# Mutating a minibinder against shikimate kinase

The target is shikimate kinase from Limosilactobacillus, an enzyme that phosphorylates shikimate on the route to aromatic amino acids. The site spans several helices and loops, mixing hydrophobic side chains with charged ones. All structures and binding outcomes described here are computed rather than measured.

Target sequence: MEIILIGFMASGKTTISQLLGQKLALPVHDLDDEIEARSKLRIPQIFRQYGEPYFRDLEADTLAATIHLPGILATGGGTPLRVRNRQAIRASGAKIILLQAAAGKIYRRLQKRSNRPLATGLSVQAVADLQANRSAAYEECADITINTGELTVQQTIERIITELGNLRHGRLPEDE

The binder has 67 residues and meets the site with two helices.

Starting binder sequence: LSQEILDVLNSMFTYEQDMIKGLGSMMQDQRDAGASEEEVQAFGKEETEFFQKWWNEQEEKLKKLMQ

The two are predicted to dock like this:
Amino acid sequence: MEIILIGFMASGKTTISQLLGQKLALPVHDLDDEIEARSKLRIPQIFRQYGEPYFRDLEADTLAATIHLPGILATGGGTPLRVRNRQAIRASGAKIILLQAAAGKIYRRLQKRSNRPLATGLSVQAVADLQANRSAAYEECADITINTGELTVQQTIERIITELGNLRHGRLPEDE
Amino acid sequence: LSQEILDVLNSMFTYEQDMIKGLGSMMQDQRDAGASEEEVQAFGKEETEFFQKWWNEQEEKLKKLMQ
């Protein structure tokens, strides 16, 4: 892989990976799609039939098999939290881009998706604290961190391309 | 927050997102395989009930960890 996108849910990894692939003329891979293709099961069926530990091992094995392919890889929201997966991502030689969504956006999605509120005492501040405590591990893995909650999709793509140029040359030279 | 709480929350978010994204696709796979609409709806109900039970178990785990 040339580029690996990491980030929590609602970070926009799927949309960003597709548009970035178009802009850079690179193939795009989604790790969840690769897991489903390899297992011939939908991810919820894997959880139900085999449980989460099995899914996590399958995720790690699929990452290891996919990470050497050319293009852009969009990872699952939990993929970088396992040490084995972080080690594989860092060893790939890809540019690792962390997409972070604002805590308020994550909180609103949690409130909308549950028939019961997720752990009735969680506040926006508690979600922000959770995201902040997690970010150290993700940022240690990442070459570039983009806060997407403040950017449009187009602004996010432009920021990524600018930061990728800065990594290669220290600063992207003018065309002239 | 502790890493144990973080792991539980990440598991909950991941599985919920995968269920929301994948439930319709799983039900359509049943239709494509020739299941009746009644069978498809029963399948979707069973998948949703399993997820809700699992979710409740994770909420109880969070309560204990956060005390």
């Amino acid at each position: 892989m040339e580029i690996i996108l990491i980030g929590f849910m609602a970070s926009g990894k799927t949309t960003i990976s597709q548009l970035l692939g178009q802009k850079l003329a690179l193939p795009v891979h989604d790790l969840d799609d690769e897991i489903e293709a390899r297992s011939k099961l939908r991810i919820p069926q894997i959880f139900r039939q085999y449980g989460e530990p099995y899914f996590r091992d399958l995720e790690a094995d699929t990452l290891a098999a996919t990470i050497h392919l050319p293009g852009i890889l969009a990872t699952g929201g939990g993929t970088p939290l396992r040490v084995r997966n972080r080690q594989a991502i860092r060893a790939s030689g890809a540019k690792i881009i962390l997409l972070q969504a604002a805590a308020g956006k994550i909180y609103r999605r949690l409130q909308k998706r549950s028939n019961r509120p997720l752990a009735t005492g969680l506040s926006v501040q508690a979600v922000a604290d959770l995201q902040a405590n997690r970010s150290a591990a993700y940022e240690e893995c990442a070459d570039i961190t983009i806060n997407t909650g403040e950017l449009t999709v187009q602004q996010t793509i432009e920021r990524i391309i600018t930061e990728l140029g800065n990594l290669r040359h220290g600063r992207l030279p003018e065309d002239e | 927050l502790s890493q144990e709480i973080l792991d539980v929350l990440n598991s909950m978010f991941t599985y919920e997102q995968d269920m929301i994204k994948g439930l319709g696709s799983m039900m359509q796979d049943q239709r494509d395989a020739g299941a009746s609409e009644e069978e498809v709806q029963a399948f979707g109900k069973e998948e949703t009930e399993f997820f809700q039970k699992w979710w409740n178990e994770q909420e109880e785990k969070l309560k204990k960890l956060m005390q």

Each design is compared with the baseline, the best design so far, which is initially the starting binder.

## Y15E

Y15E underperforms the baseline in silico by a wide margin. The tyrosine, in the binder's first helix, rests against target P44 and F47, whereas the glutamate design cannot be placed reliably on the target. Trading a broad ring for a shorter, acidic side chain probably removes useful cover from this hydrophobic patch.

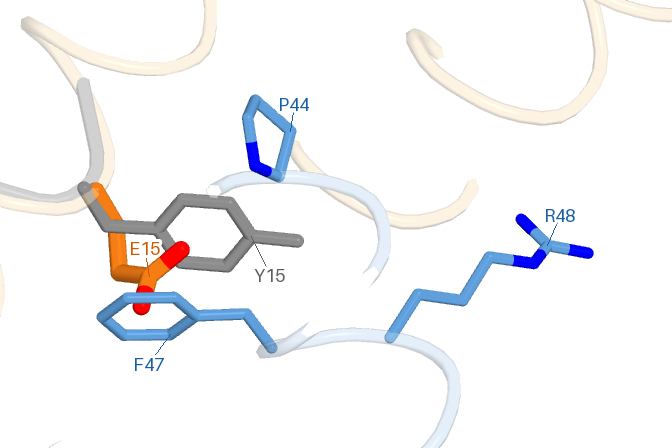
Y15E laid onto the baseline's pose, with the old side chain in gray, the new one in orange and target P44, F47 and R48 in blue. Here and below, any dashes link polar atoms that lie close in one sampled model; the text goes by what most predictions agree on, which may be fewer bonds.

## E16D

With E16D, the design underperforms in silico. Binder E16, in the first helix, only grazes target S114, yet shortening it by one methylene leaves the binding mode uncertain. The charge is unchanged, so reach or aspartate's lower helix propensity may matter; the faint contact alone does not explain the loss.

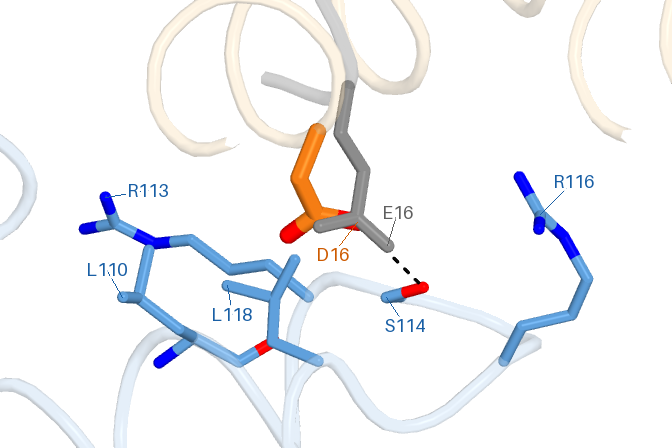
E16D with target L110, R113, S114, R116 and L118.

## S25Q

S25Q performs about as well as the baseline in silico. Serine and glutamine at this first-helix position both lie against target R42. Elsewhere, contacts appear, including a hydrogen bond from binder E59 to the backbone of target L118, while binder F13 loses target M9. These changes bring no net advantage, and serine stays.

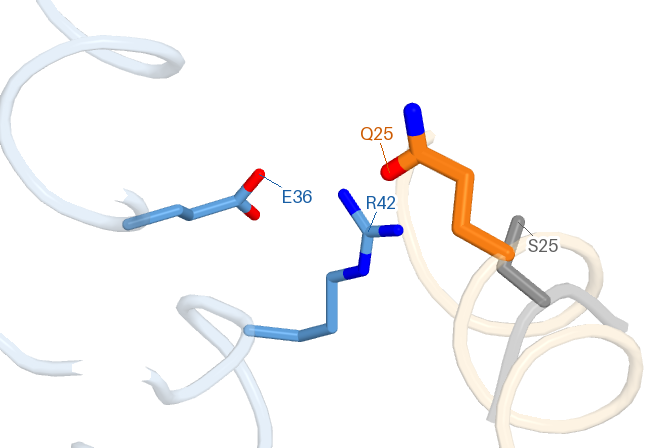
S25Q beside target E36 and R42.

## F13I

The F13I design roughly matches the baseline in silico. Phenylalanine reaches from the first helix to target M9, L110 and L130; isoleucine meets target F8 instead, and binder L9 moves from target L130 to A126. This hydrophobic region seems to accept more than one packing arrangement. The baseline keeps F13.

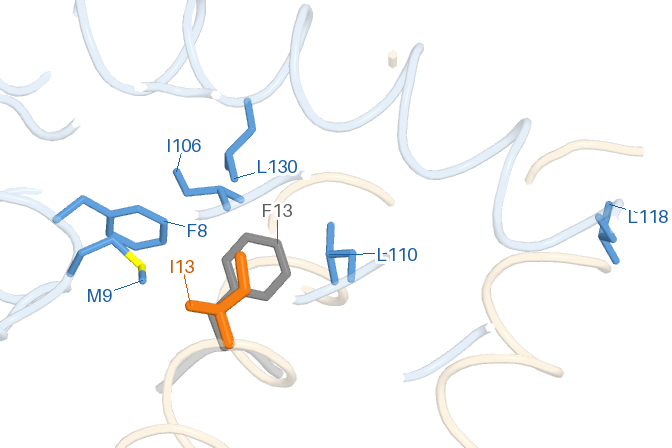
F13I among target F8, M9, L110 and L130.

## L9A

L9A underperforms in silico and is set aside. The first-helix leucine contacts target L130, and with alanine no dependable pose emerges. Alanine favors helices, so the likelier problem is that its methyl group is too small to maintain the hydrophobic contact.

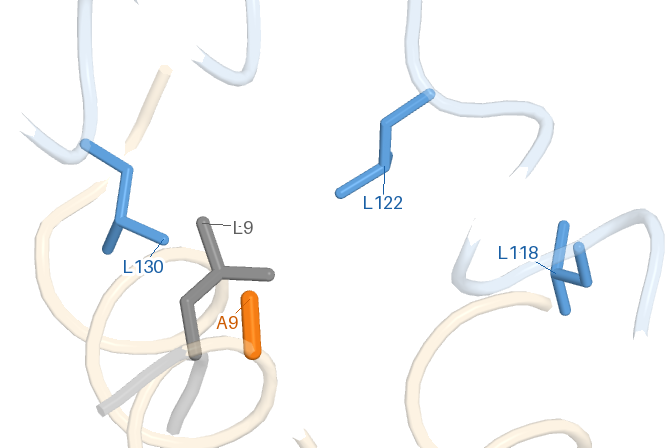
L9A with target L118, L122 and L130.

## E59I

In silico, E59I leaves performance essentially unchanged. The glutamate, in the second helix, has no persistent target partner, while isoleucine settles against target P117. A nonpolar side chain suits a proline ring, but an added contact need not improve a design, and the mutation is not retained.

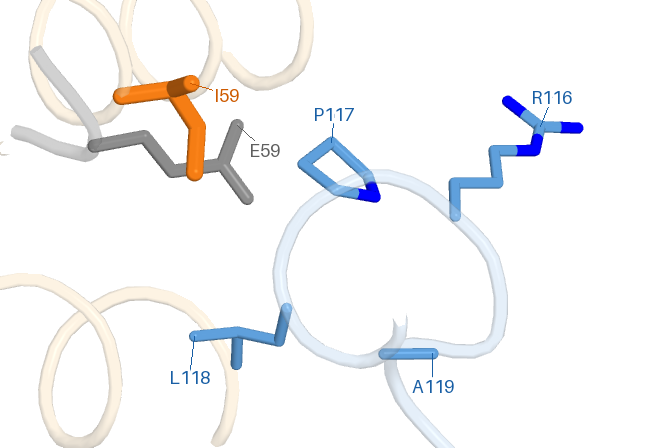
E59I near target R116, P117, L118 and A119.

## S25L

S25L outperforms the baseline in silico. Serine lies against target R42, whereas leucine only brushes it, and binder L1 gains a contact with target A126. The local contact does not explain the gain. Leucine favors helices more than serine does and may steady the first helix, although glutamine, also a reasonable helix former, gives no benefit. S25L becomes the baseline.

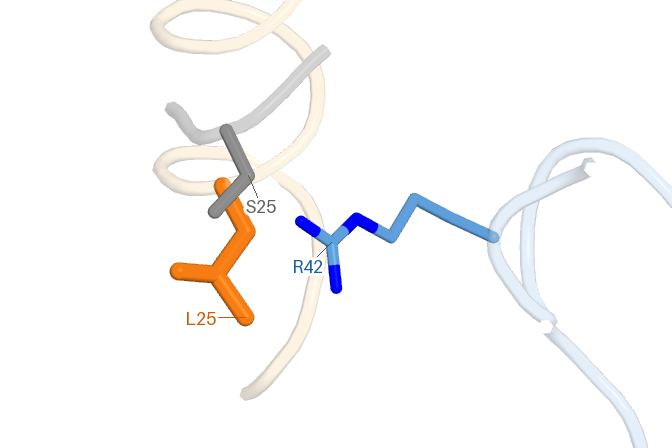
S25L next to target R42.

## W55Y

Adding W55Y gives a design that underperforms the S25L baseline in silico. The second-helix tryptophan covers target loop residues P117 and L118; with tyrosine, the binder's placement becomes unreliable. A single, more polar ring may offer this loop too little nonpolar surface, so W55 stays.

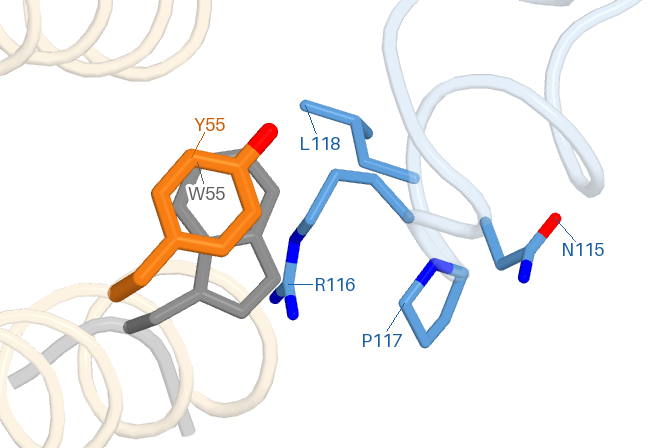
W55Y alongside target N115, R116, P117 and L118.

## Y15R

The Y15R design outperforms the baseline in silico. Tyrosine touches target P44 and F47, while arginine keeps only F47 and comes close to the like charge of target R56. Hydrogen bonds appear from binder Q3 to target N133 and from binder E16 to target S114. Other contacts disappear, including a salt bridge between binder K21 and target D32.

Arginine's long aliphatic stem plausibly preserves packing that glutamate cannot, and the new hydrogen bonds may offset the repulsion. The baseline is now Y15R+S25L.

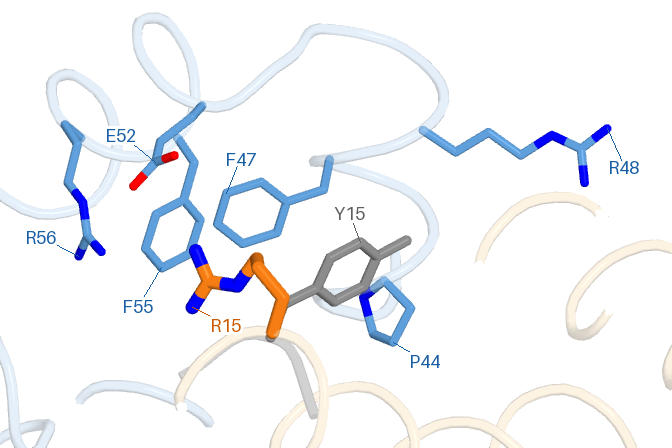
Y15R among target P44, F47, E52 and R56.

## L9V

L9V is on a par with the baseline in silico. Valine retains leucine's contact with target L130; elsewhere, binder N10 gains target L81 and binder Q3 loses its hydrogen bond to target N133. Read alongside L9A, this suggests that position 9 needs some hydrophobic bulk but tolerates different shapes. Leucine is kept.

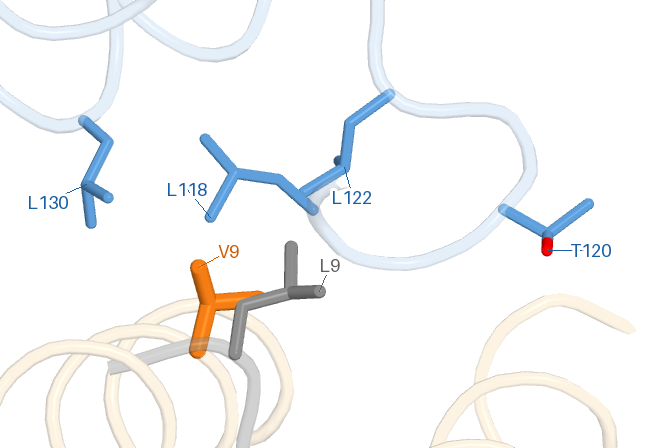
L9V with target L118, T120, L122 and L130.

## Q17R

Q17R underperforms in silico. Glutamine, in the first helix, leans on target L110, whereas arginine forms a salt bridge with target D32 instead. The charge pair may not repay the lost packing and the cost of drawing charged groups out of water. Q17 remains.

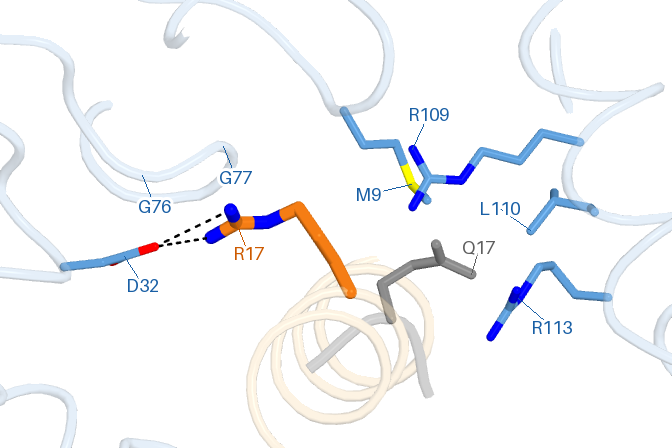
Q17R among target M9, D32, R109, L110 and R113.

## D29E

The D29E design underperforms the baseline in silico and is dropped. Either acid at this first-helix position forms a salt bridge with target R42, but the variant lacks the hydrogen bond from binder Q3 to target N133. The longer side chain may pair best with a slightly different binder position, though the local contact does not reveal the cause.

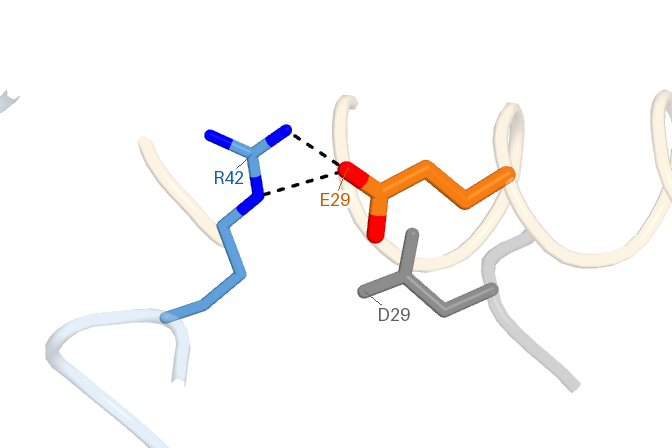
D29E beside target R42.

## L25W

With L25W, the binder underperforms in silico. In this background, leucine and tryptophan both rest on target R42. The hydrogen bond to target N133 passes from binder Q3 to N10, and binder K21 regains its salt bridge with target D32. These contacts offer no clear explanation; tryptophan's bulk or lower helix propensity may be responsible. L25 stays.

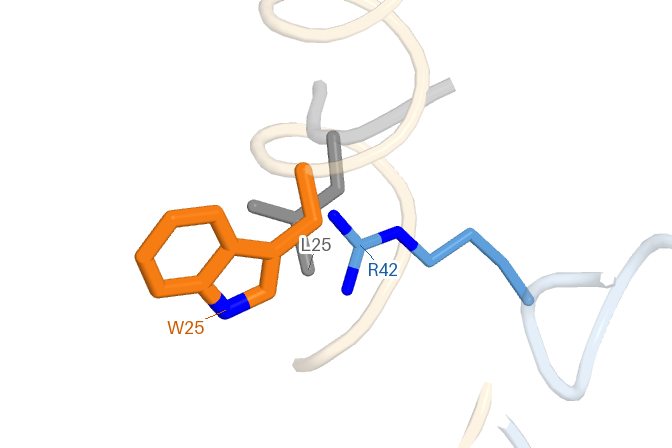
L25W next to target R42.

## G22D

G22D severely underperforms the baseline in silico. The first-helix glycine makes only glancing contact with target P44, and the aspartate design has no well-defined pose. The helix probably passes too close to the target here to accommodate a charged side chain, so glycine is retained.

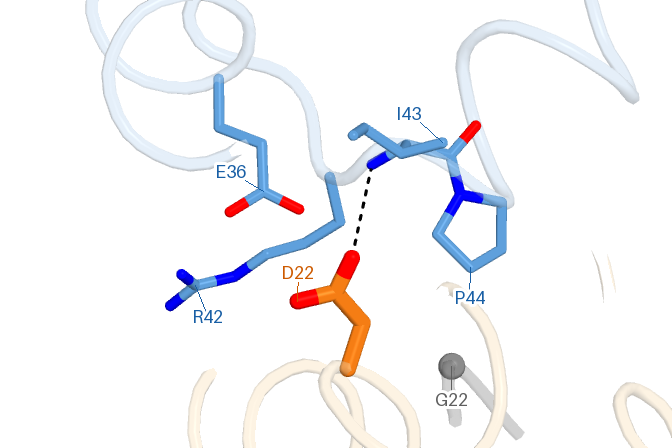
G22D with target E36, R42, I43 and P44.

## D18Y

D18Y outperforms the baseline in silico by a large margin. The first-helix aspartate touches target I43 but sits near target D32, placing two negative charges together. Tyrosine fits against target M9, D32, I43, F47 and F55, and forms a hydrogen bond with D32. The gain probably combines relief of repulsion with broader hydrophobic packing.

The pose also shifts. Binder T14 gains target F47, binder L1 gains target D129, and binder E16 switches its hydrogen bond from target S114 to T120. Binder Q3 and W55 lose target N133 and L118, respectively. D18Y is carried forward.

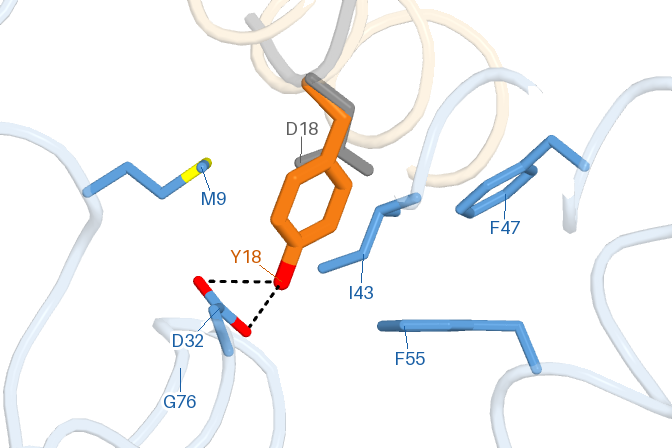
D18Y among target M9, D32, I43, F47 and F55.

## Y15R+D18Y+S25L

The best design overall is Y15R+D18Y+S25L. It far outperforms the starting binder in silico, and its interface is predicted with confidence.

Final binder sequence: LSQEILDVLNSMFTREQYMIKGLGLMMQDQRDAGASEEEVQAFGKEETEFFQKWWNEQEEKLKKLMQ

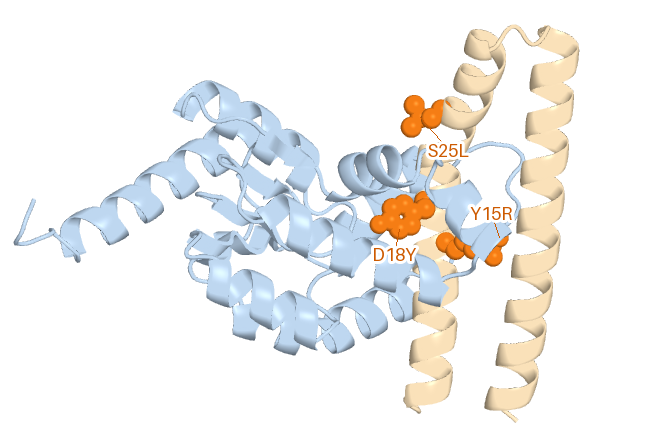
The whole Y15R+D18Y+S25L complex, with the target in pale blue, the binder in pale orange and the mutated side chains as orange spheres.

## What this target wants from a binder

The predictions favor an interface carried mainly by the first helix. At binder position 18, they favor tyrosine, which can pack among target M9, I43, F47 and F55 while hydrogen bonding to D32. Position 15 does best with a long side chain against target F47, arginine ahead of tyrosine. Positions 9 and 13 suit hydrophobic residues: leucine or valine at 9, and phenylalanine or isoleucine at 13.

Near target R42 and P44, the preferred binder residues among those tried are G22, L25 and the salt-bridging D29. Binder E16 supplies hydrogen bonds to the target loop at T120 and G121, and neutral Q17 lies against target M9 and L110. On the second helix, the large ring of W55 covers target T120, G121 and L122. Binder E46 and E47 pair with target R48, though no mutation tests their contribution.

The predictions disfavor acidic residues at binder positions 15, 18 and 22, the smaller side chains of L9A, E16D and W55Y, and the larger ones of Q17R, L25W and D29E. An extra contact or salt bridge does not by itself raise predicted affinity; the largest gain comes where one side chain suits both the hydrophobic surface and the charge beside it.